Design review: a minibinder for a Bacteroidales ABM domain-containing protein

This site on an ABM domain-containing protein from Bacteroidales asks a binder to combine nonpolar packing with polar pairing. A helical surface presents alanines, glycine and phenylalanine among charged side chains, and the adjoining strands add more charges and exposed backbone groups. Covering such groups displaces water, whose hydrogen bonds need replacing.

Target sequence: MIRLNVFVRVNETNREKAIEAAKELTACSLKEEGCIAYDTFESSTRRDVFMICETWQNAEVLAAHEKTAHFAQYVGIIQELAEMKLEKFEF

Starting minibinder, 66 residues: GPEDFGELSEEDRAKNVFLMFKSAFTAEEYEEWLKELLKENGGNFSEKTKRLFRRALEFFKEYDAQ

This is the structural model for those sequences.
């Protein structure tokens, strides 16, 4: 299985729009075959940080996810509004 | 960690785009896919986002050359 932790840093001006894009991405991703877990979490100590936490069955379904139009759309919005840093783990 | 976030250049942002897509594509596949994506969904993307997606192709080419 593959685990992704995507940290997002966003200023107050862009925060609401970035979180909304992450929520839309979450809703779409949960419908995909091979999506085991997908959710968006706000930091309890840092208002300018949230995290998208994902678990995918294997590399093939993760690649399919990354090829979707909704991935490109919402990642594009978040990239314009905020900083993203990815951590990837296999288990 | 989260405290390491700094001001990102457009090149840094394009590298992040590459890192998000690199598991899915070779450089050739990404280029063809991006062309089709922008043809069918280009209205959903700002010019800045389109520029970042196109700039990410350079990172794919560098990665594939290894």
């Amino acid at each position: 299985m593959i685990r992704l932790n995507v940290f997002v840093r966003v200023n107050e001006t862009n925060r609401e729009k970035a979180i909304e894009a992450a929520k839309e991405l979450t809703a779409c991703s949960l419908k995909e075959e091979g999506c085991i877990a997908y959710d968006t979490f706000e930091s309890s100590t840092r208002r300018d940080v949230f995290m998208i936490c994902e678990t995918w069955q294997n590399a093939e379904v993760l690649a399919a996810h990354e090829k979707t139009a909704h991935f490109a759309q919402y990642v594009g919005i978040i990239q314009e509004l905020a900083e993203m840093k990815l951590e990837k783990f296999e288990f | 960690g989260p405290e390491d976030f700094g001001e990102l250049s457009e090149e840094d942002r394009a590298k992040n785009v590459f890192l998000m897509f690199k598991s899915a594509f070779t450089a050739e596949e990404y280029e063809e896919w991006l062309k089709e994506l922008l043809k069918e969904n280009g209205g959903n993307f700002s010019e800045k986002t389109k520029r970042l997606f196109r700039r990410a192709l350079e990172f794919f080419k560098e990665y594939d050359a290894q």

All structures and binding effects described here are computed predictions, not measurements. Each candidate is made from, and compared with, the baseline, meaning the best design so far.

1. Arg13 to Lys and Phe45 to Met. Arg13, in the binder's first helix, hydrogen-bonds to the target backbone at Gln79 and Ala82, while loop residue Phe45 rests against target Ala72 and Gln73. The calculation disfavors the pair, so the starting design remains the baseline. No reliable bound structure emerges, and the loss cannot be assigned to either edit.

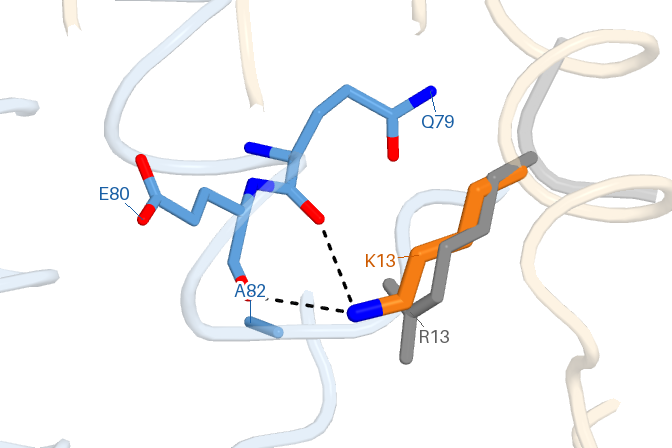
Arg13 to Lys, with the old side chain gray, the new one orange, and target Gln79, Glu80 and Ala82 blue. Throughout, dashed lines are the polar contacts of just the one model drawn; the description keeps to bonds found in a majority of the models.

2. Gly6 to Asp and Thr49 to Gln. Loop residue Gly6 grazes target Arg9 and Glu83. Thr49, in the third helix, sits against target Gly76 and hydrogen-bonds to Glu80. This candidate scores below the baseline and is dropped. Its placement is uncertain, but glutamine may be too long for the close approach that threonine makes, and aspartate could also restrict the loop.

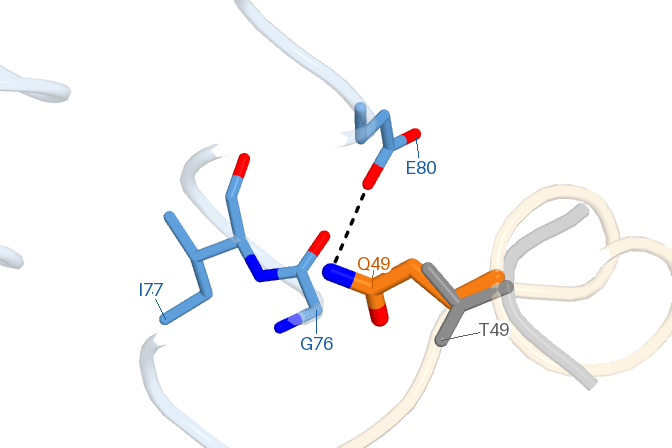
Thr49 to Gln, beside target Gly76, Ile77 and Glu80.

3. Phe21 to Ile. The ring projects from the first helix onto target Glu66, Phe71 and Ala72. The edit is favored by the calculation and enters the baseline. Isoleucine keeps the Glu66 and Phe71 contacts, while binder Met20 trades target Val75 for Leu86 and binder Gly6 gains a backbone hydrogen bond to target Arg9. A smaller nonpolar side chain may let the helix settle more comfortably.

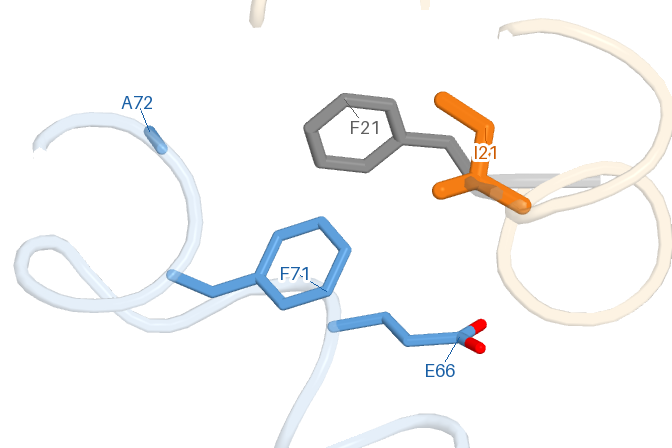
Phe21 to Ile, with target Glu66, Phe71 and Ala72.

4. Asn16 to Met and Ser46 to Tyr. Asn16, in the first helix, hydrogen-bonds to the backbone of target Met84, and loop residue Ser46 to target Glu80. The candidate scores far below the baseline and is set aside. The complex cannot be modelled with confidence. Methionine cannot replace the amide's hydrogen bonding and tyrosine holds its hydroxyl much farther out than serine, so either edit could break a polar attachment.

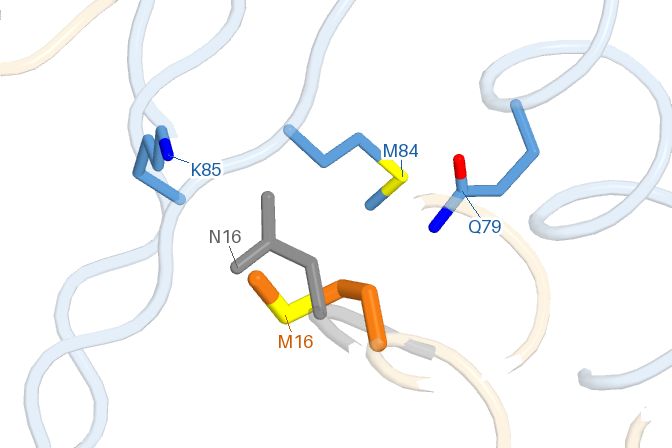
Asn16 to Met, near target Gln79, Met84 and Lys85.

5. Ile21 to Asn. Isoleucine lies against target Glu66 and Phe71. The calculation strongly disfavors this edit, and Ile21 stays. There is no dependable structure to inspect, but the two side chains are similar in size, which points to polarity: an amide is probably a poor partner for the target's Phe71 ring.

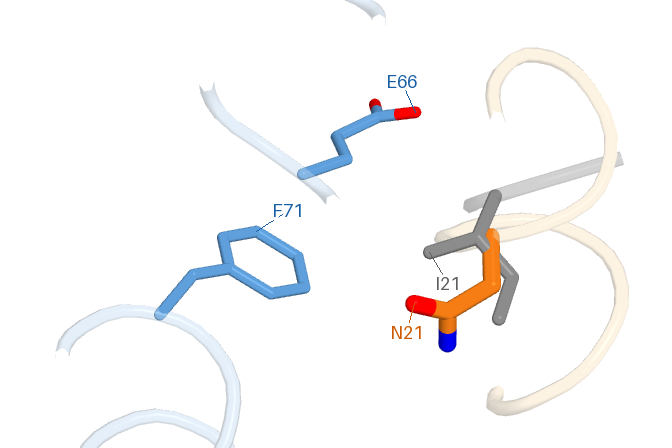
Ile21 to Asn, with target Glu66 and Phe71.

6. Leu8 to Ser and Arg13 to Lys. Loop residue Leu8 leans on target Glu83, and Arg13 bonds to the target backbone at Gln79 and Ala82. Together the edits score far above the baseline, and both are carried forward. Ser8 hydrogen-bonds to Glu83 through its backbone and side chain, while Lys13 keeps arginine's backbone partners and also lies against Gln79. A hydroxyl plausibly suits the carboxylate better than leucine does. Lys13 also appears in the disfavored first candidate, which hints at a role for serine, but neither edit is tested alone.

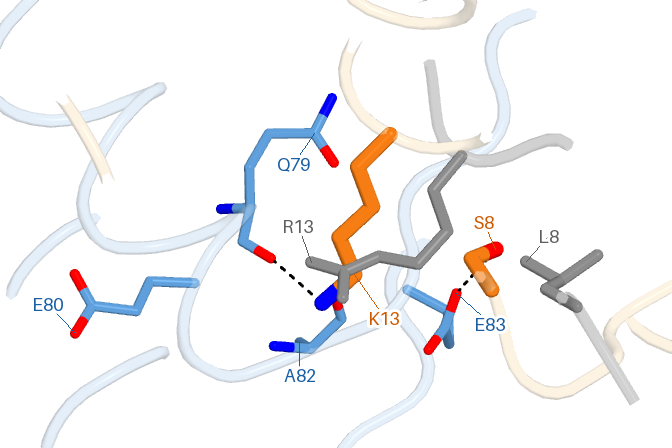
Arg13 to Lys and Leu8 to Ser, with target Gln79, Glu80, Ala82 and Glu83.

7. Thr49 to Tyr. In this baseline, threonine touches target Gly76 and hydrogen-bonds to its backbone and to target Glu80. The edit is strongly disfavored and is not kept. Tyrosine still meets Gly76 but bonds instead to the backbone of target Ala72, which binder Phe45 no longer contacts. As with glutamine, the likely problem is a long side chain where a short one reaches both the helix surface and Glu80.

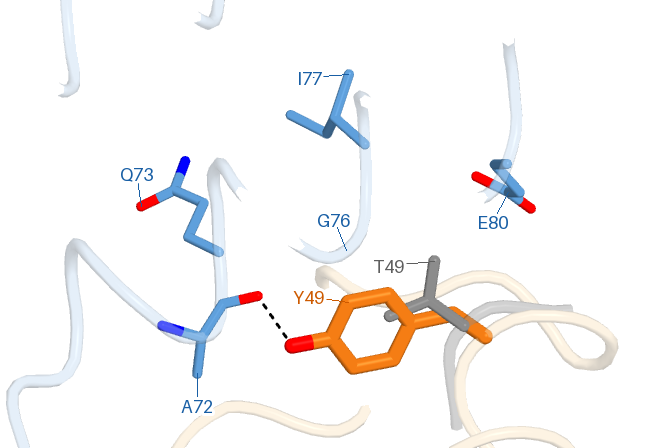
Thr49 to Tyr, among target Ala72, Gln73, Gly76, Ile77 and Glu80.

8. Phe5 to Leu and Phe25 to Ala. Both are loop residues: Phe5 spreads over target Phe7, Val8, Arg9, Glu83 and Lys85, and Phe25 covers target Lys67. The result falls far below the baseline, which keeps both rings. Leu5 retains the strand contacts and adds target Met84 and a backbone hydrogen bond to Arg9, whereas Ala25 hardly reaches Lys67. Uncovering that lysine may be the cost, though leucine could also fill the strand surface less well.

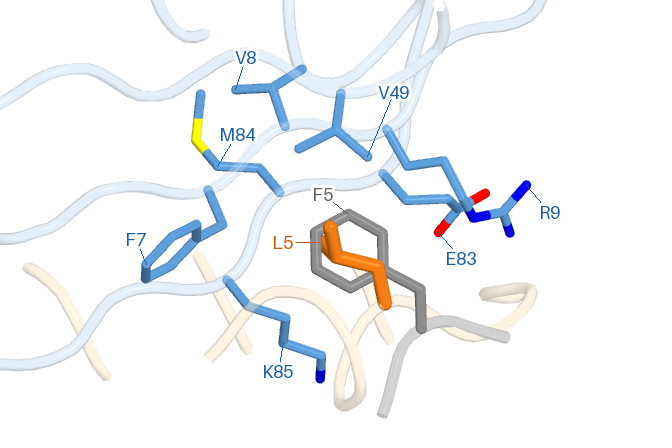
Phe5 to Leu, with target residues including Phe7, Arg9, Glu83 and Lys85.

9. Leu52 to Met and Phe53 to Tyr. These third-helix neighbors touch target Gln79 and Ala72, respectively. The calculation favors the pair, making this the new baseline. Both contacts persist, and Tyr53 adds a hydrogen bond to the Ala72 backbone. Binder Lys13 and Asn16 gain bonds to Gln79, while binder Met20 moves from target Phe71 and Val75 to Met84. The added polar pairing may explain the gain, although the share of each edit is unknown.

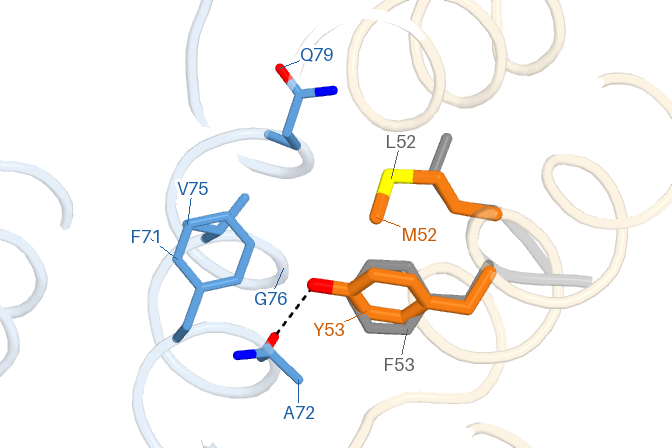
Phe53 to Tyr and Leu52 to Met, with target Phe71, Ala72, Val75, Gly76 and Gln79.

10. Lys13 to Gly and Tyr53 to Phe. Lys13 hydrogen-bonds to target Gln79 and Ala82 and forms a salt bridge with Glu83, while Tyr53 bonds to the backbone of target Ala72. This candidate scores far below the baseline and is dropped. Gly13 only brushes Gln79, Phe53 touches Ala72 without the hydrogen bond, and binder Ser8 loses its bonds to Glu83. The loss of lysine's contacts and glycine's tendency to loosen helices probably matter, but the missing hydroxyl may contribute too.

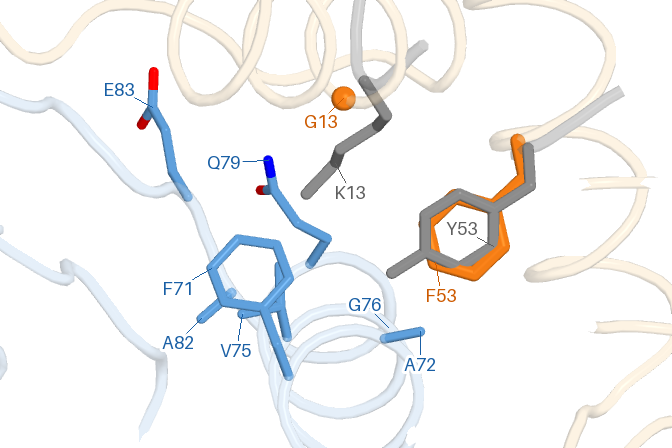
Lys13 to Gly and Tyr53 to Phe, with target residues including Ala72, Gln79, Ala82 and Glu83.

11. Leu37 to Tyr. From the second helix, leucine covers target Ala69 and Ala72. The calculation strongly disfavors the edit, so leucine remains. Tyrosine keeps both contacts and adds hydrogen bonds to the target backbone at Ala69 and Gln73, so its own contacts do not explain the result. Binder Phe45 again loses Ala72, suggesting that the larger ring crowds its neighbors.

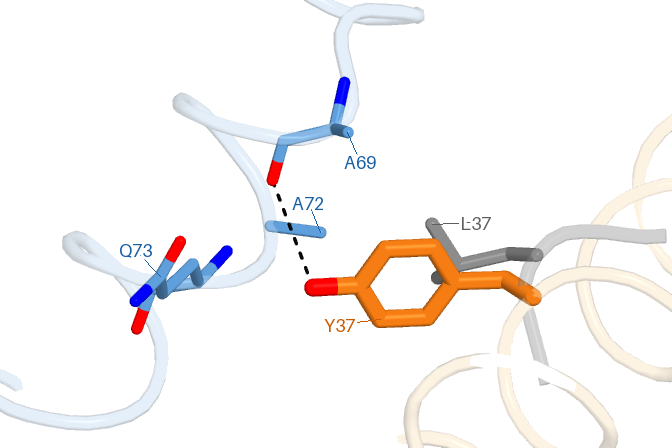
Leu37 to Tyr, beside target Ala69, Ala72 and Gln73.

12. Ala24 to Thr. At the end of the first helix, alanine touches target Ala63 and bonds through its backbone to target Lys67. The candidate scores about level with the baseline, which is retained. Threonine contacts both residues and hydrogen-bonds to target Glu66 instead of Lys67. The position seems to have room for a slightly larger side chain, with one polar contact offsetting another.

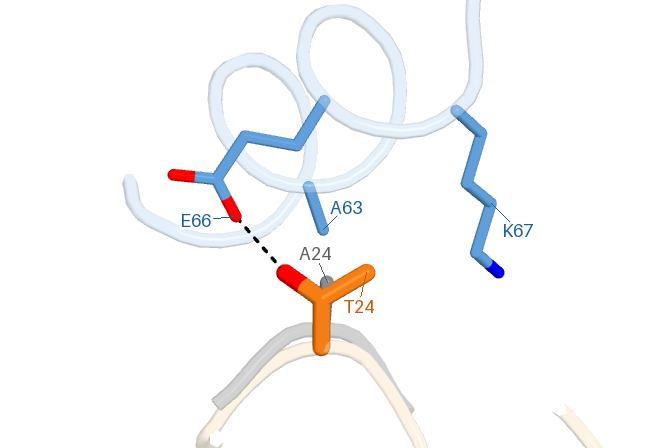
Ala24 to Thr, with target Ala63, Glu66 and Lys67.

13. Glu7 to Pro and Ser23 to Asp. Binder loop residue Glu7 skims target Arg9 and Glu83, and Ser23, in the first helix, only just reaches target Lys88. The calculation has no clear preference, and neither edit is kept. Both new residues remain marginal to the interface. Binder Ser8 and Lys13 lose their hydrogen bonds and salt bridge to Glu83 without evident cost, which cautions against crediting the sixth candidate's gain to Glu83 pairing alone.

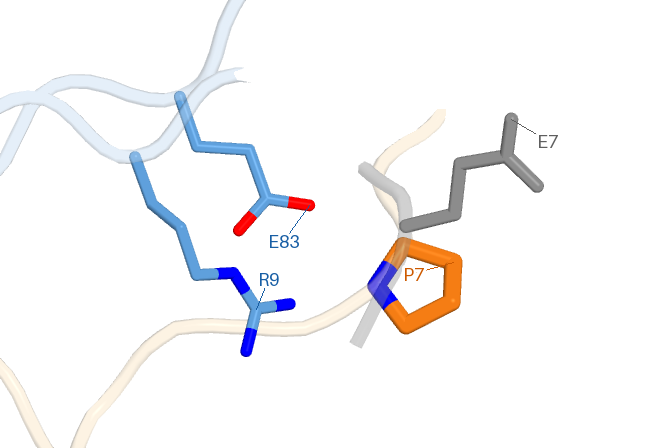
Glu7 to Pro, near target Arg9 and Glu83.

14. Glu47 to Pro. This residue begins the third helix and has no persistent contact with the target. The outcome is essentially unchanged, and the baseline stands. Proline makes no lasting contact either, and is probably tolerated because the first turn of a helix does not need its backbone NH for helical hydrogen bonding.

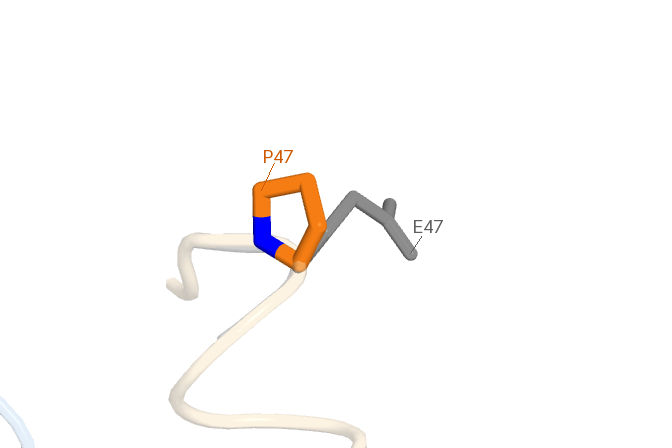
Glu47 to Pro, with no target residue near enough to show.

15. Phe25 to His. The phenyl ring lies against target Lys67. The edit is neither favored nor disfavored, so Phe25 stays. Histidine preserves the contact, suggesting that a more polar ring can cover the lysine about as well. This fits the idea that Ala25 is too small in the eighth candidate, without proving it.

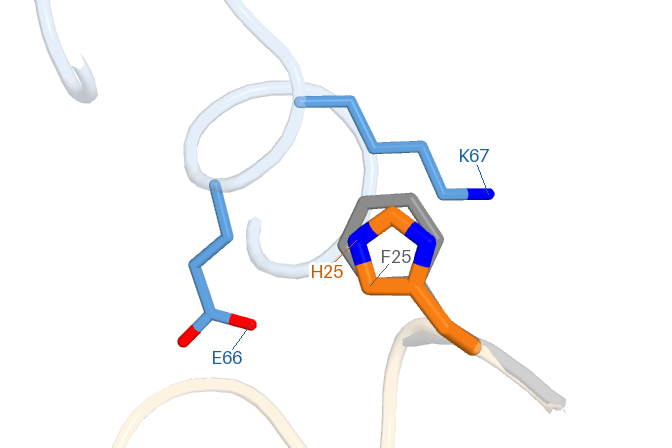
Phe25 to His, beside target Glu66 and Lys67.

16. Ile21 to Tyr and Ser46 to Tyr. Ile21 meets target Glu66 and Phe71, and Ser46 hydrogen-bonds to target Glu80. The pair scores far below the baseline and is discarded. Tyr21 keeps both contacts and bonds to the Glu66 backbone, while Tyr46 gives up Glu80 to rest on target Ile77. Binder Lys13 also loses part of its polar network. Both candidates carrying Tyr46 fare badly, which casts suspicion on it, but renewed bulk at binder position 21 may also hurt.

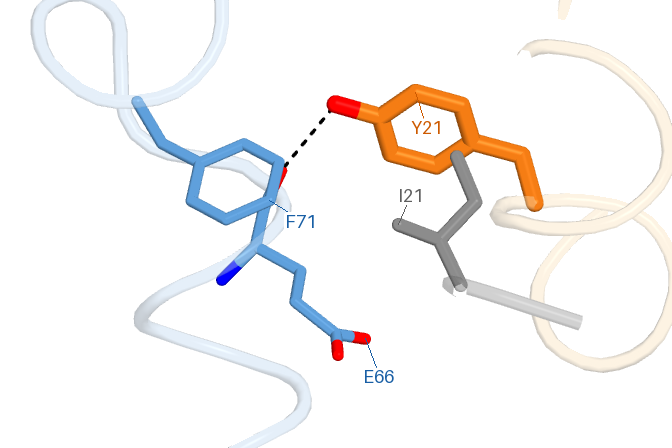
Ile21 to Tyr, with target Glu66 and Phe71.

17. Gly1 to Met. The binder's first residue hydrogen-bonds through its backbone to target Glu87. This candidate scores about the same as the baseline and is not adopted. Methionine contacts target Phe7 instead, and binder Pro2 and Asp4 pick up target Lys85. The terminus seems able to take different arrangements of similar value.

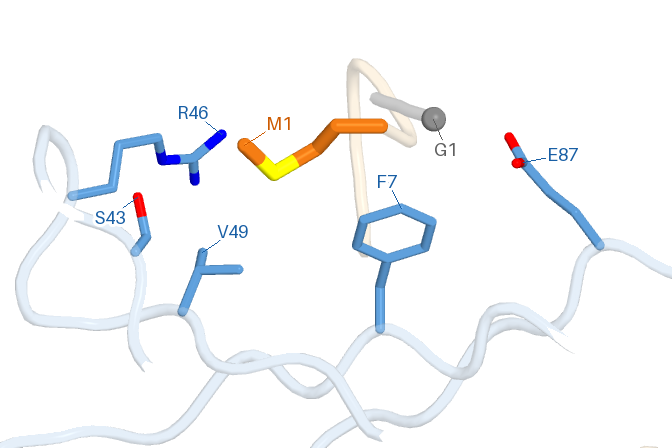
Gly1 to Met, with target Phe7, Ser43, Arg46, Val49 and Glu87.

The best design overall is the ninth candidate, which carries Leu8 to Ser, Arg13 to Lys, Phe21 to Ile, Leu52 to Met and Phe53 to Tyr. It scores far above the starting design, and its interface is predicted with confidence.

Final sequence: GPEDFGESSEEDKAKNVFLMIKSAFTAEEYEEWLKELLKENGGNFSEKTKRMYRRALEFFKEYDAQ

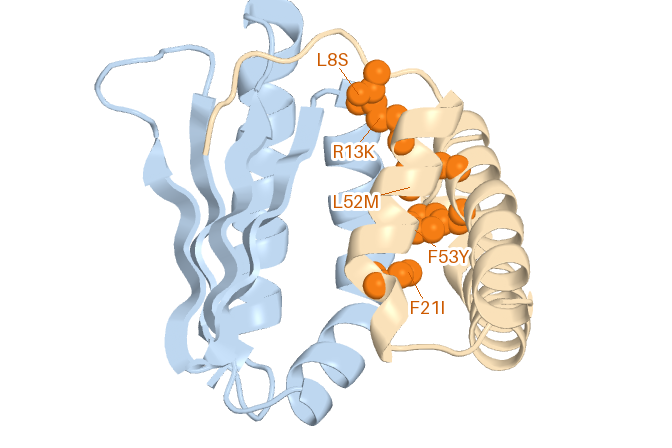
The final complex, with the target pale blue, the binder pale orange, and side chains that differ from the start as orange spheres.

Against the target's helices, the predictions favor close packing by side chains of suitable size. Binder position 21 does best with compact, nonpolar isoleucine beside target Phe71, and position 37 with leucine over target Ala69 and Ala72. Either phenylalanine or histidine at binder position 25 serves to cover target Lys67. The preferred design also surrounds Ala72 with binder Phe45, Tyr53 and Trp33, although the tryptophan is never varied.

Around the target's charged groups and exposed backbone, the predictions favor polar side chains of matching reach: short hydroxyls at binder positions 46 and 49 for target Glu80, and binder Ser8, Lys13 and Asn16 along the target stretch from Gln79 to Met84. Binder Met52 adds packing against Gln79, and binder Phe5 covers the adjoining strands. Much of this evidence comes from paired edits, so it supports combinations more firmly than single residues.

The calculation argues against asparagine at binder position 21 and tyrosine at 37 or 49, and less directly against tyrosine at 46 or glycine at 13. The edits tried at binder positions 1, 7, 23, 24 and 47 make little difference. On this surface, an extra hydrogen bond does not by itself improve predicted binding, particularly when it comes with a bulky side chain that disturbs neighboring contacts.